Side-chain replacements in a minibinder against UPF0102 protein KDL29_10530

The target was the bacterial UPF0102 protein KDL29_10530.

Target sequence: MGSKDFGGLGEELAARLMESQGMEILERNLHIGKLGELDIVALDGETLVFCEVKCKHSNQELGGFHAINFGKQQQVKRLAGAFLVGFEGEFRYCRFDAVEVVVDIEGKAEPVVNQLKDAWR

Starting binder sequence: MLEVKFFKVLSNGKVIGVMVAFDEDDPLIVFRFREDGKAELEKFTNEPIEEVSQEEALRLVREAKERARR

The two are predicted to dock like this:
Amino acid sequence: MGSKDFGGLGEELAARLMESQGMEILERNLHIGKLGELDIVALDGETLVFCEVKCKHSNQELGGFHAINFGKQQQVKRLAGAFLVGFEGEFRYCRFDAVEVVVDIEGKAEPVVNQLKDAWR
Amino acid sequence: MLEVKFFKVLSNGKVIGVMVAFDEDDPLIVFRFREDGKAELEKFTNEPIEEVSQEEALRLVREAKERARR
Repeated sequence: MGSKDFGGLGEELAARLMESQGMEILERNLHIGKLGELDIVALDGETLVFCEVKCKHSNQELGGFHAINFGKQQQVKRLAGAFLVGFEGEFRYCRFDAVEVVVDIEGKAEPVVNQLKDAWR
Repeated sequence: MLEVKFFKVLSNGKVIGVMVAFDEDDPLIVFRFREDGKAELEKFTNEPIEEVSQEEALRLVREAKERARR
């Protein structure tokens, strides 16, 4: 499975989870010039949620949400700031979430979607 | 959860940019206006700042873009 299809599956599953929790998906794969991309932007009541999605196979050893290092966290904050100066909707708070999608390497089990709300500040 | 605050950045009484802060203790994210209407990201500024509403920050950015088209 190509990396494009693999990442797209992960992001789709993350979006479905967030919707099942009552969030409104506002943006997916939002490119902000040369600065980078926001994976998912959602509204959870009065909270704007910036969610980063990581997809991996079940045979990969990862520290879960430790894969979003401090540098990436700061990049996402800059991207969120850029989004916010153009955002016309109402909100009170912001939150940074992380979602890990684990796809079974053998294809026998359904993917596992793990979420950490308010994962960094 | 984080509260978000918006600021205008001033130089000699002129608005030269806007700023977004996610936490009072976090590094400031500054969008400085260029002649072409694009914003530059800066981590720090020593210029005076004044808190503004989200709507005013939007207006300032739009106005800077319109001025740059001249």

All structures and outcomes described here were predicted by computation, and none has been tested experimentally.

Round 1. The binder replacements L2S and L41M were predicted to destabilize the complex relative to the starting design, which remained the reference. S2 kept the backbone hydrogen bond to target C94 but lost the leucine's packing against target F96 and R121. M41 touched target L35 and R78, as L41 had. The loss of nonpolar surface at position 2 was a plausible cause, although the replacements were not separated.

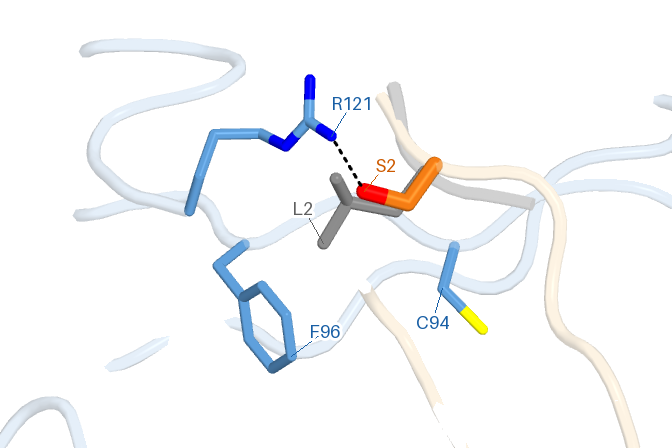
L2S is shown near target C94, F96 and R121, with the old side chain gray, the new one orange and target residues blue. Dashes in these pictures mark polar contacts in a single prediction; only those that persist from model to model count as bonds in the text.

Round 2. With V4F and V18L, predicted affinity was far lower, and the pair was discarded. In the reference, binder V4 lay against target L84, F91 and C94, while V18 only grazed target V85. The variant could not be placed on the target with confidence. Both side chains had grown, so crowding, perhaps by the ring at position 4, was a possible explanation.

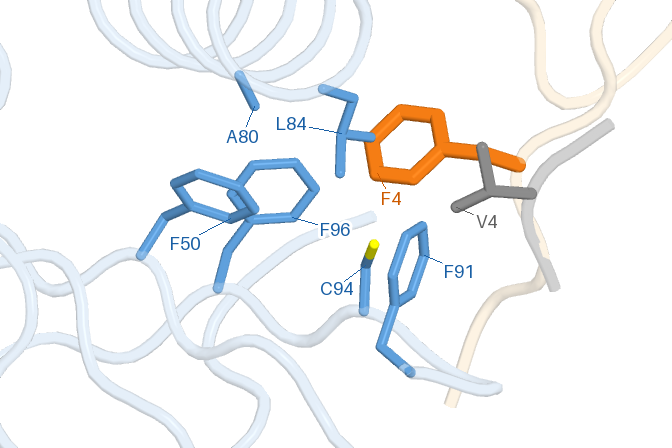
V4F is shown with target F50, A80, L84, F91, C94 and F96.

Round 3. M1F and D26Y left predicted binding essentially unchanged and were not kept. Like methionine, F1 rested on target Y93 and hydrogen-bonded through its backbone to target D118, and it added a backbone bond to target R121. Y26 gave up the aspartate's salt bridge to target K77. Either that bridge mattered little or the new bond offset its loss.

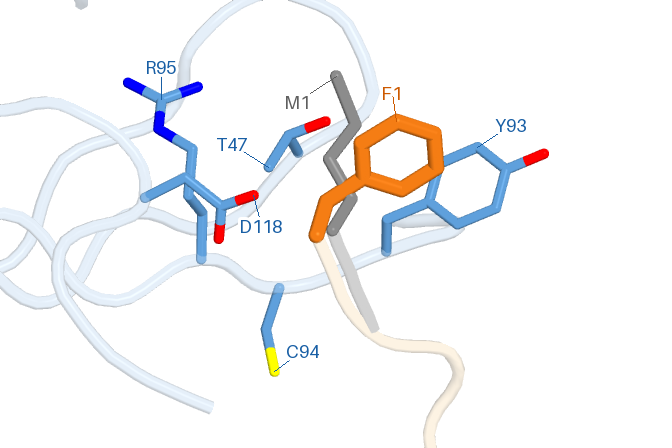
M1F is shown with target T47, Y93, C94, R95 and D118.

Round 4. The pair M1Y and R62H was computed to be neutral, so the reference stood. Y1 preserved the contacts with target Y93 and D118, whereas H62 lost the arginine's salt bridge to target E88. Binder D25 also took over from D26 as the partner of target K77. The bridge to E88 appeared dispensable in this setting.

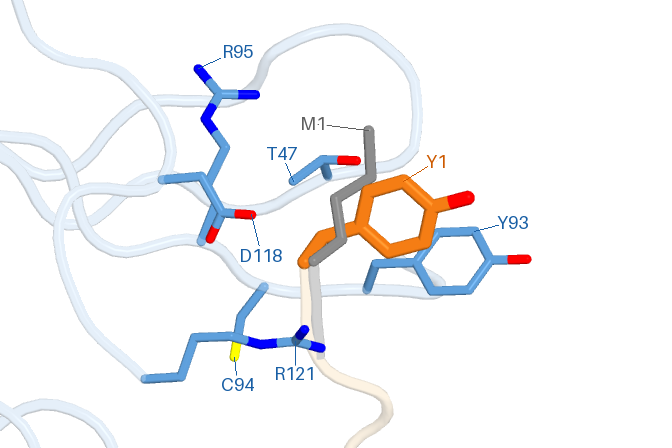
M1Y is shown with target T47, Y93, C94, R95, D118 and R121.

Round 5. Predicted affinity was about the same after L2V and F31Y, and neither was carried forward. V2 held the backbone bond to target C94 and packed against C94 and R121, but no longer reached target F96. Y31 stayed against G81, A82 and V85 of the target helix and added hydrogen bonds to the backbone of R78 and A82. Since valine also lacked the F96 contact, that loss alone might not explain round 1.

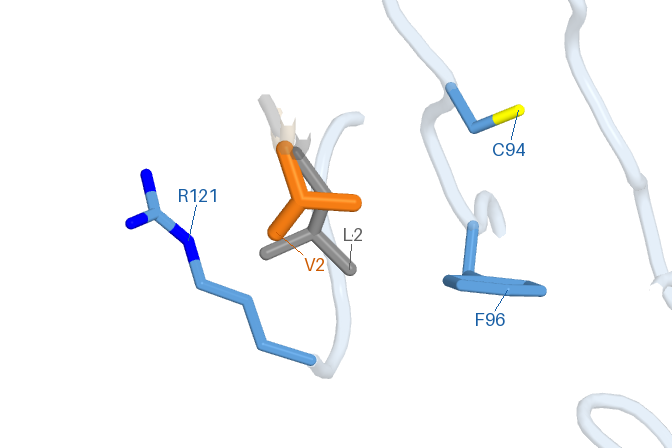
L2V is shown with target C94, F96 and R121.

Round 6. E24D and D26S were predicted to stabilize the complex, and this design became the reference. Binder E24 had made no lasting contact, while D26 had formed a salt bridge with target K77. Now D24 supplied the salt bridge and S26 hydrogen-bonded to the same lysine. Engaging its charged tip with both a carboxylate and a hydroxyl may have anchored this binder loop better, though neither replacement could be credited alone.

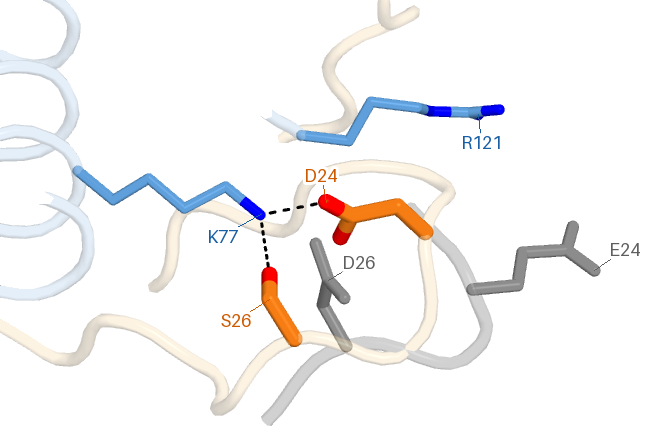
E24D and D26S are shown with target K77 and R121.

Round 7. I29V and E47D had no appreciable effect on predicted binding and were dropped. V29 kept the isoleucine's contact with target R78 and also touched target G81. Binder position 47 made no persistent contact with either acid. Binder K43 came close to the like-charged target R78, without an evident net penalty.

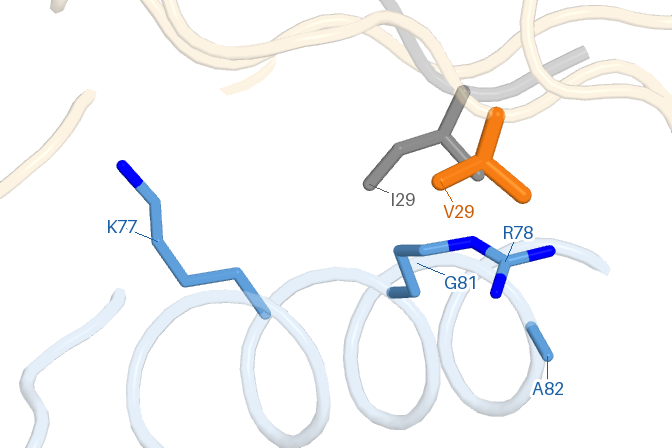
I29V is shown with target K77, R78, G81 and A82.

Round 8. M19V together with F22Y was computed to be favorable, and both entered the reference. Position 19, in the binder's second strand, did not engage the target before or after. Y22 retained the phenylalanine's packing against target K77, L84, C94 and F96, and added hydrogen bonds to the backbone of target K77 and G81. Tyrosine plausibly suited a nonpolar patch bordered by polar backbone atoms, but an indirect effect of V19 was not excluded.

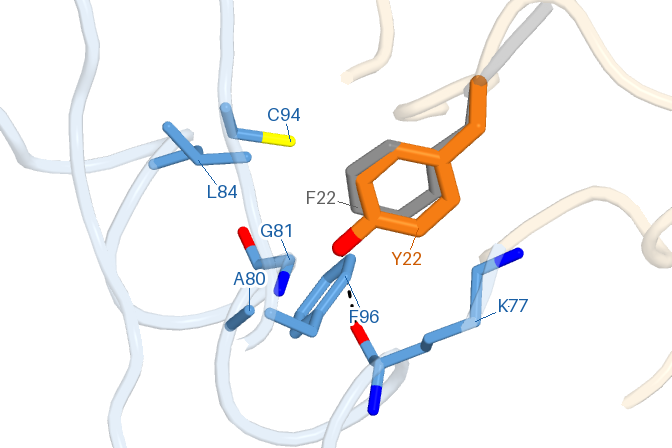
F22Y is shown with target K77, A80, G81, L84, C94 and F96.

Round 9. Predicted binding was roughly unchanged by Y22F and I29T, and the reference was retained. F22 lost the hydrogen bonds to the target helix but kept the ring's packing and added target A80 and G81. T29 packed against G81, which I29 had only brushed. This weakened the case for the hydroxyl as the sole source of the gain in round 8, unless T29 compensated for its removal.

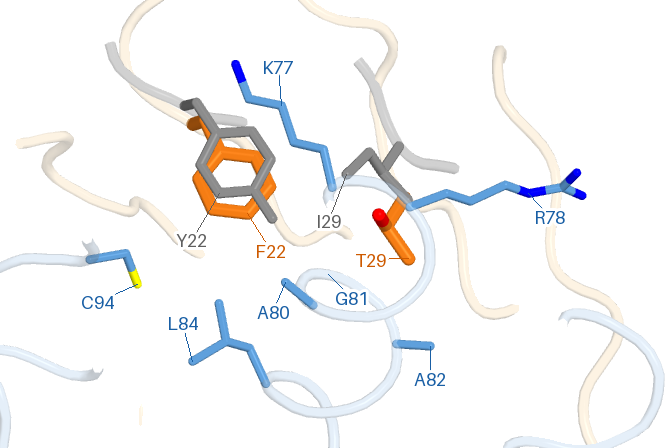
Y22F and I29T are shown with target K77, R78, A80, G81, A82, L84 and C94.

Round 10. L2I and Y22L were expected to reduce affinity and were not adopted. I2 maintained the leucine's contacts and added packing against target C94. L22 still touched target K77 and F96, but lost target L84, C94 and the hydrogen bonds to the helix. The salt bridge from binder D24 to K77 also disappeared. Leucine seemed too small to fill the space occupied by the ring.

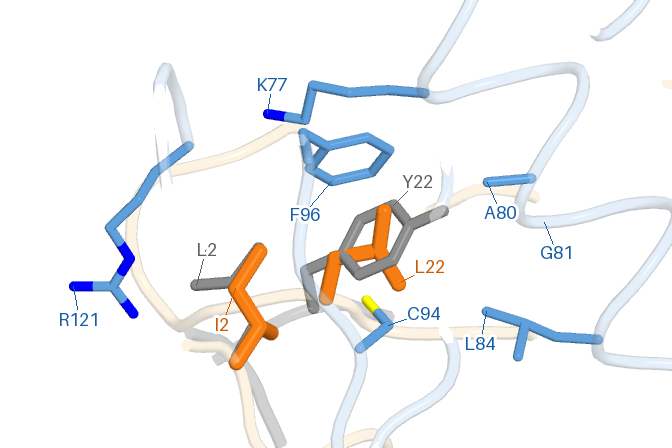
L2I and Y22L are shown with target K77, A80, G81, L84, C94, F96 and R121.

Round 11. The combination of M1Q and Y22L was computed to be unfavorable, leaving the reference in place. Q1 reproduced the methionine's contacts with target T47, Y93, R95 and D118, and its amide added a hydrogen bond to T47. L22 touched only target C94. With position 1 still engaged, the missing ring was the likelier cause.

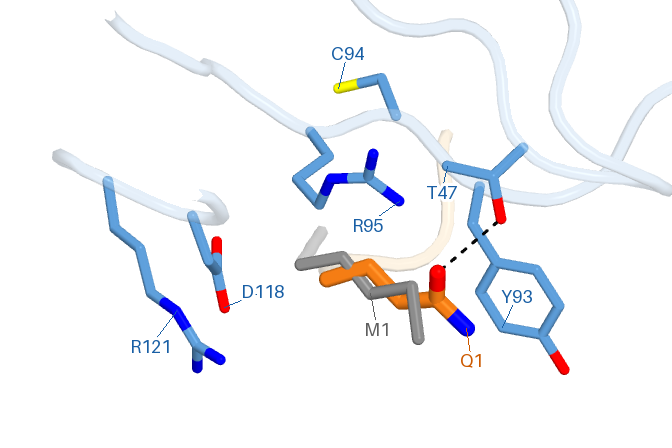
M1Q is shown with target T47, Y93, C94, R95, D118 and R121.

Round 12. Predicted affinity was lower with Y22L and L41M, which were set aside. L22 reached only target K77 and F96, while M41 matched the leucine's contacts with target L35 and R78. Binder V4 and V20 picked up packing against target C94 and L84, respectively, but apparently could not substitute for the ring. M41, also present in round 1, may have contributed to the decline.

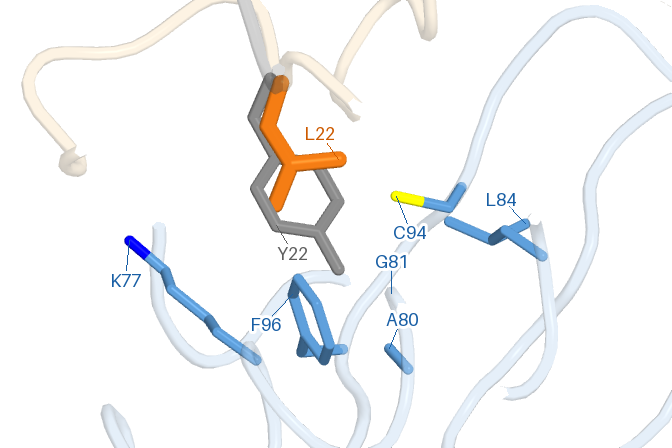
Y22L is shown with target K77, A80, G81, L84, C94 and F96.

Round 13. D24G and Q54E were predicted to destabilize the complex strongly and were rejected. G24 lost the salt bridge to target K77, and binder S26 lost its hydrogen bond there, although binder D25 formed a new bridge. E54, in the binder helix, still touched target F91 but lacked the glutamine's hydrogen bonds to the backbone of target F87 and G89. Glycine may have loosened the binder loop, while glutamate lacked the amide's hydrogen-bond donor and brought negative charge toward an acidic target loop.

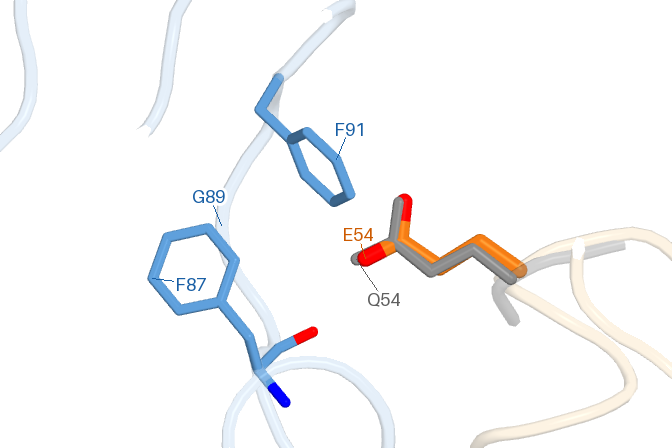
Q54E is shown with target F87, G89 and F91.

Round 14. Predicted binding was reduced by P27L and L58F, so the reference did not change. L27 packed against target K77, whereas the proline had made only a glancing contact with target Q74. F58 met target G86 and E88, as the leucine had. Elsewhere, binder Y22 lost target L84 and C94, and binder V18 lost target V85. A more flexible loop or a bulkier helix residue could have shifted the binder.

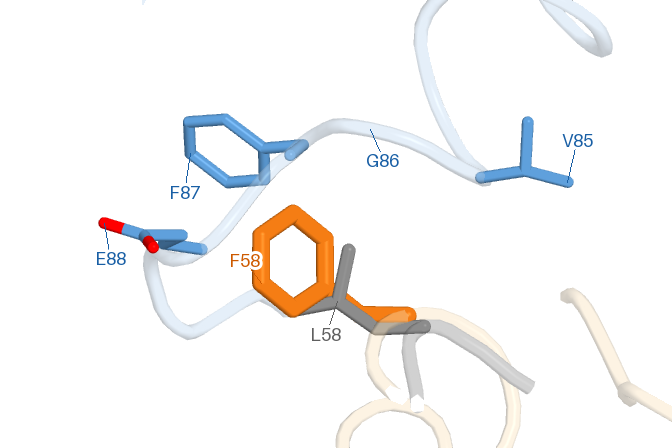
L58F is shown with target V85, G86, F87 and E88.

Round 15. V4A and F6Y, both in the binder's first strand, were expected to leave affinity about level and were not retained. A4 lost the valine's contact with target F91 and scarcely reached target L84. Y6 kept the ring against both residues and added a hydrogen bond to the L84 backbone. A smaller residue at position 4 was therefore tolerated, at least alongside Y6.

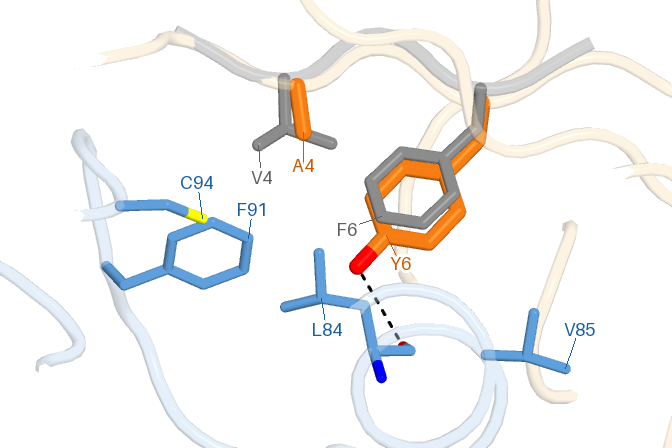
V4A and F6Y are shown with target L84, V85, F91 and C94.

Round 16. Predicted binding was improved by K5R and A39L, and the variant became the reference. Neither lysine nor arginine at position 5 held a contact with the target. L39, in the fourth strand, lightly touched target V85, which A39 had not, and binder F6 and V61 now packed against V85 too. The larger side chain may have consolidated the nonpolar surface around that valine, but the direct contacts explained little.

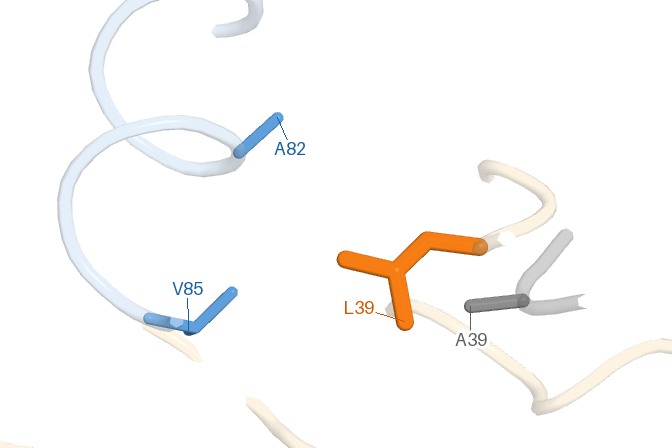
A39L is shown with target A82 and V85.

Round 17. E3K and Y22L gave a much lower predicted affinity and were discarded. K3 lay against target Y93, as the glutamate had. L22 retained only target F96, and binder D24 and S26 both lost their bonds to target K77. The decline exceeded those in the earlier Y22L rounds, possibly because K3 added positive charge near target R92 and R95.

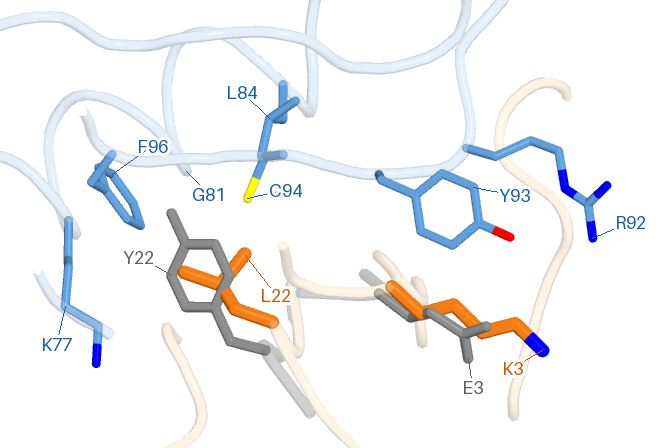
E3K and Y22L are shown with target K77, G81, L84, R92, Y93, C94 and F96.

Round 18. D23N and Q54D were computed to be neither favorable nor unfavorable, and the reference was kept. N23 lost the aspartate's marginal contact with target R121. D54 made no hydrogen bonds to target F87 or G89 and hardly touched target F91. Those bonds thus seemed nonessential, and the decline in round 13 more probably involved D24G or the longer reach of glutamate.

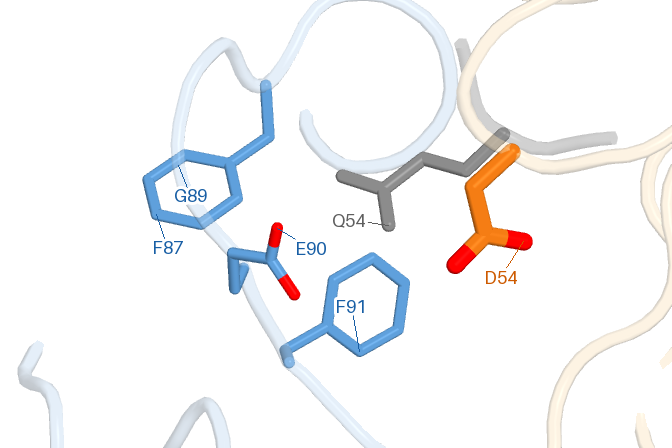
Q54D is shown with target F87, G89, E90 and F91.

Round 19. F6R and L41F were predicted to destabilize the complex and were not carried forward. Binder F6 had covered target L84, V85 and F91, but R6 only skimmed F91, and binder V4 lost that residue as well. F41 kept target R78 and lost target L35. A charged side chain probably suited the nonpolar patch poorly, although F41 may have shared the cost.

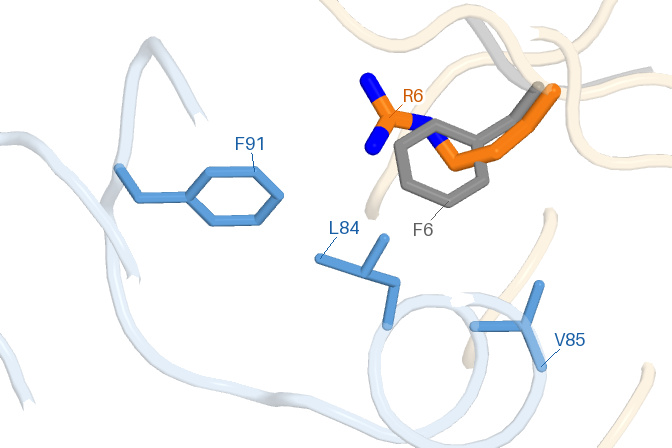
F6R is shown with target L84, V85 and F91.

The best design overall was that of round 16, carrying K5R, M19V, F22Y, E24D, D26S and A39L. Its interface was modelled with confidence, and its predicted affinity was far higher than that of the starting design.

Final binder sequence: MLEVRFFKVLSNGKVIGVVVAYDDDSPLIVFRFREDGKLELEKFTNEPIEEVSQEEALRLVREAKERARR

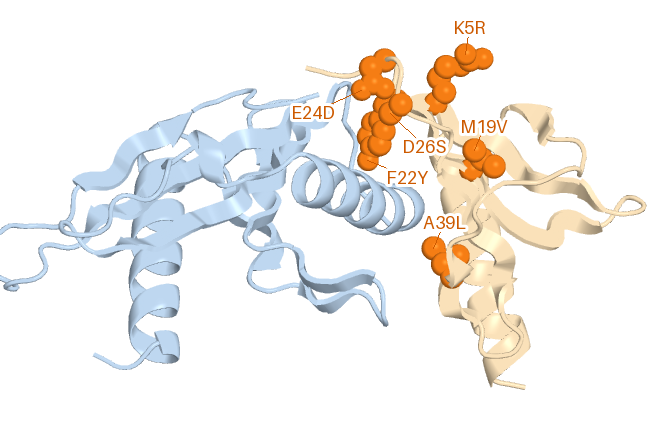
The final complex is shown with the target pale blue, the binder pale orange and the side chains that differ from the start as orange spheres.

The predictions favored a nonpolar binder face covering target G81, L84, V85, F91, C94 and F96. Because replacements came in pairs, the preferences at individual positions remained inferences. The best supported was an aromatic ring, tyrosine or phenylalanine, at binder position 22, since every variant with leucine there had lower predicted affinity. The predictions also favored a ring at position 6, a small nonpolar residue at 4 and an aliphatic residue at 2, whose backbone paired with target C94. Leucine at 41 faced target L35 and R78, and leucine at 39 accompanied closer packing around target V85.

At the polar edge, the predictions favored binder D24 with S26 opposite target K77. Position 1 accepted varied side chains, and the polar bonds of binder Q54 and R62 could be lost with little predicted cost. The changes to avoid, each seen only with a partner, were loss of the ring at 22 or 6, added bulk at 4 or 18, glycine at 24 with glutamate at 54, and lysine at 3. Serine at 2, leucine at 27, phenylalanine at 58 and methionine or phenylalanine at 41 likewise appeared only in designs with reduced predicted binding.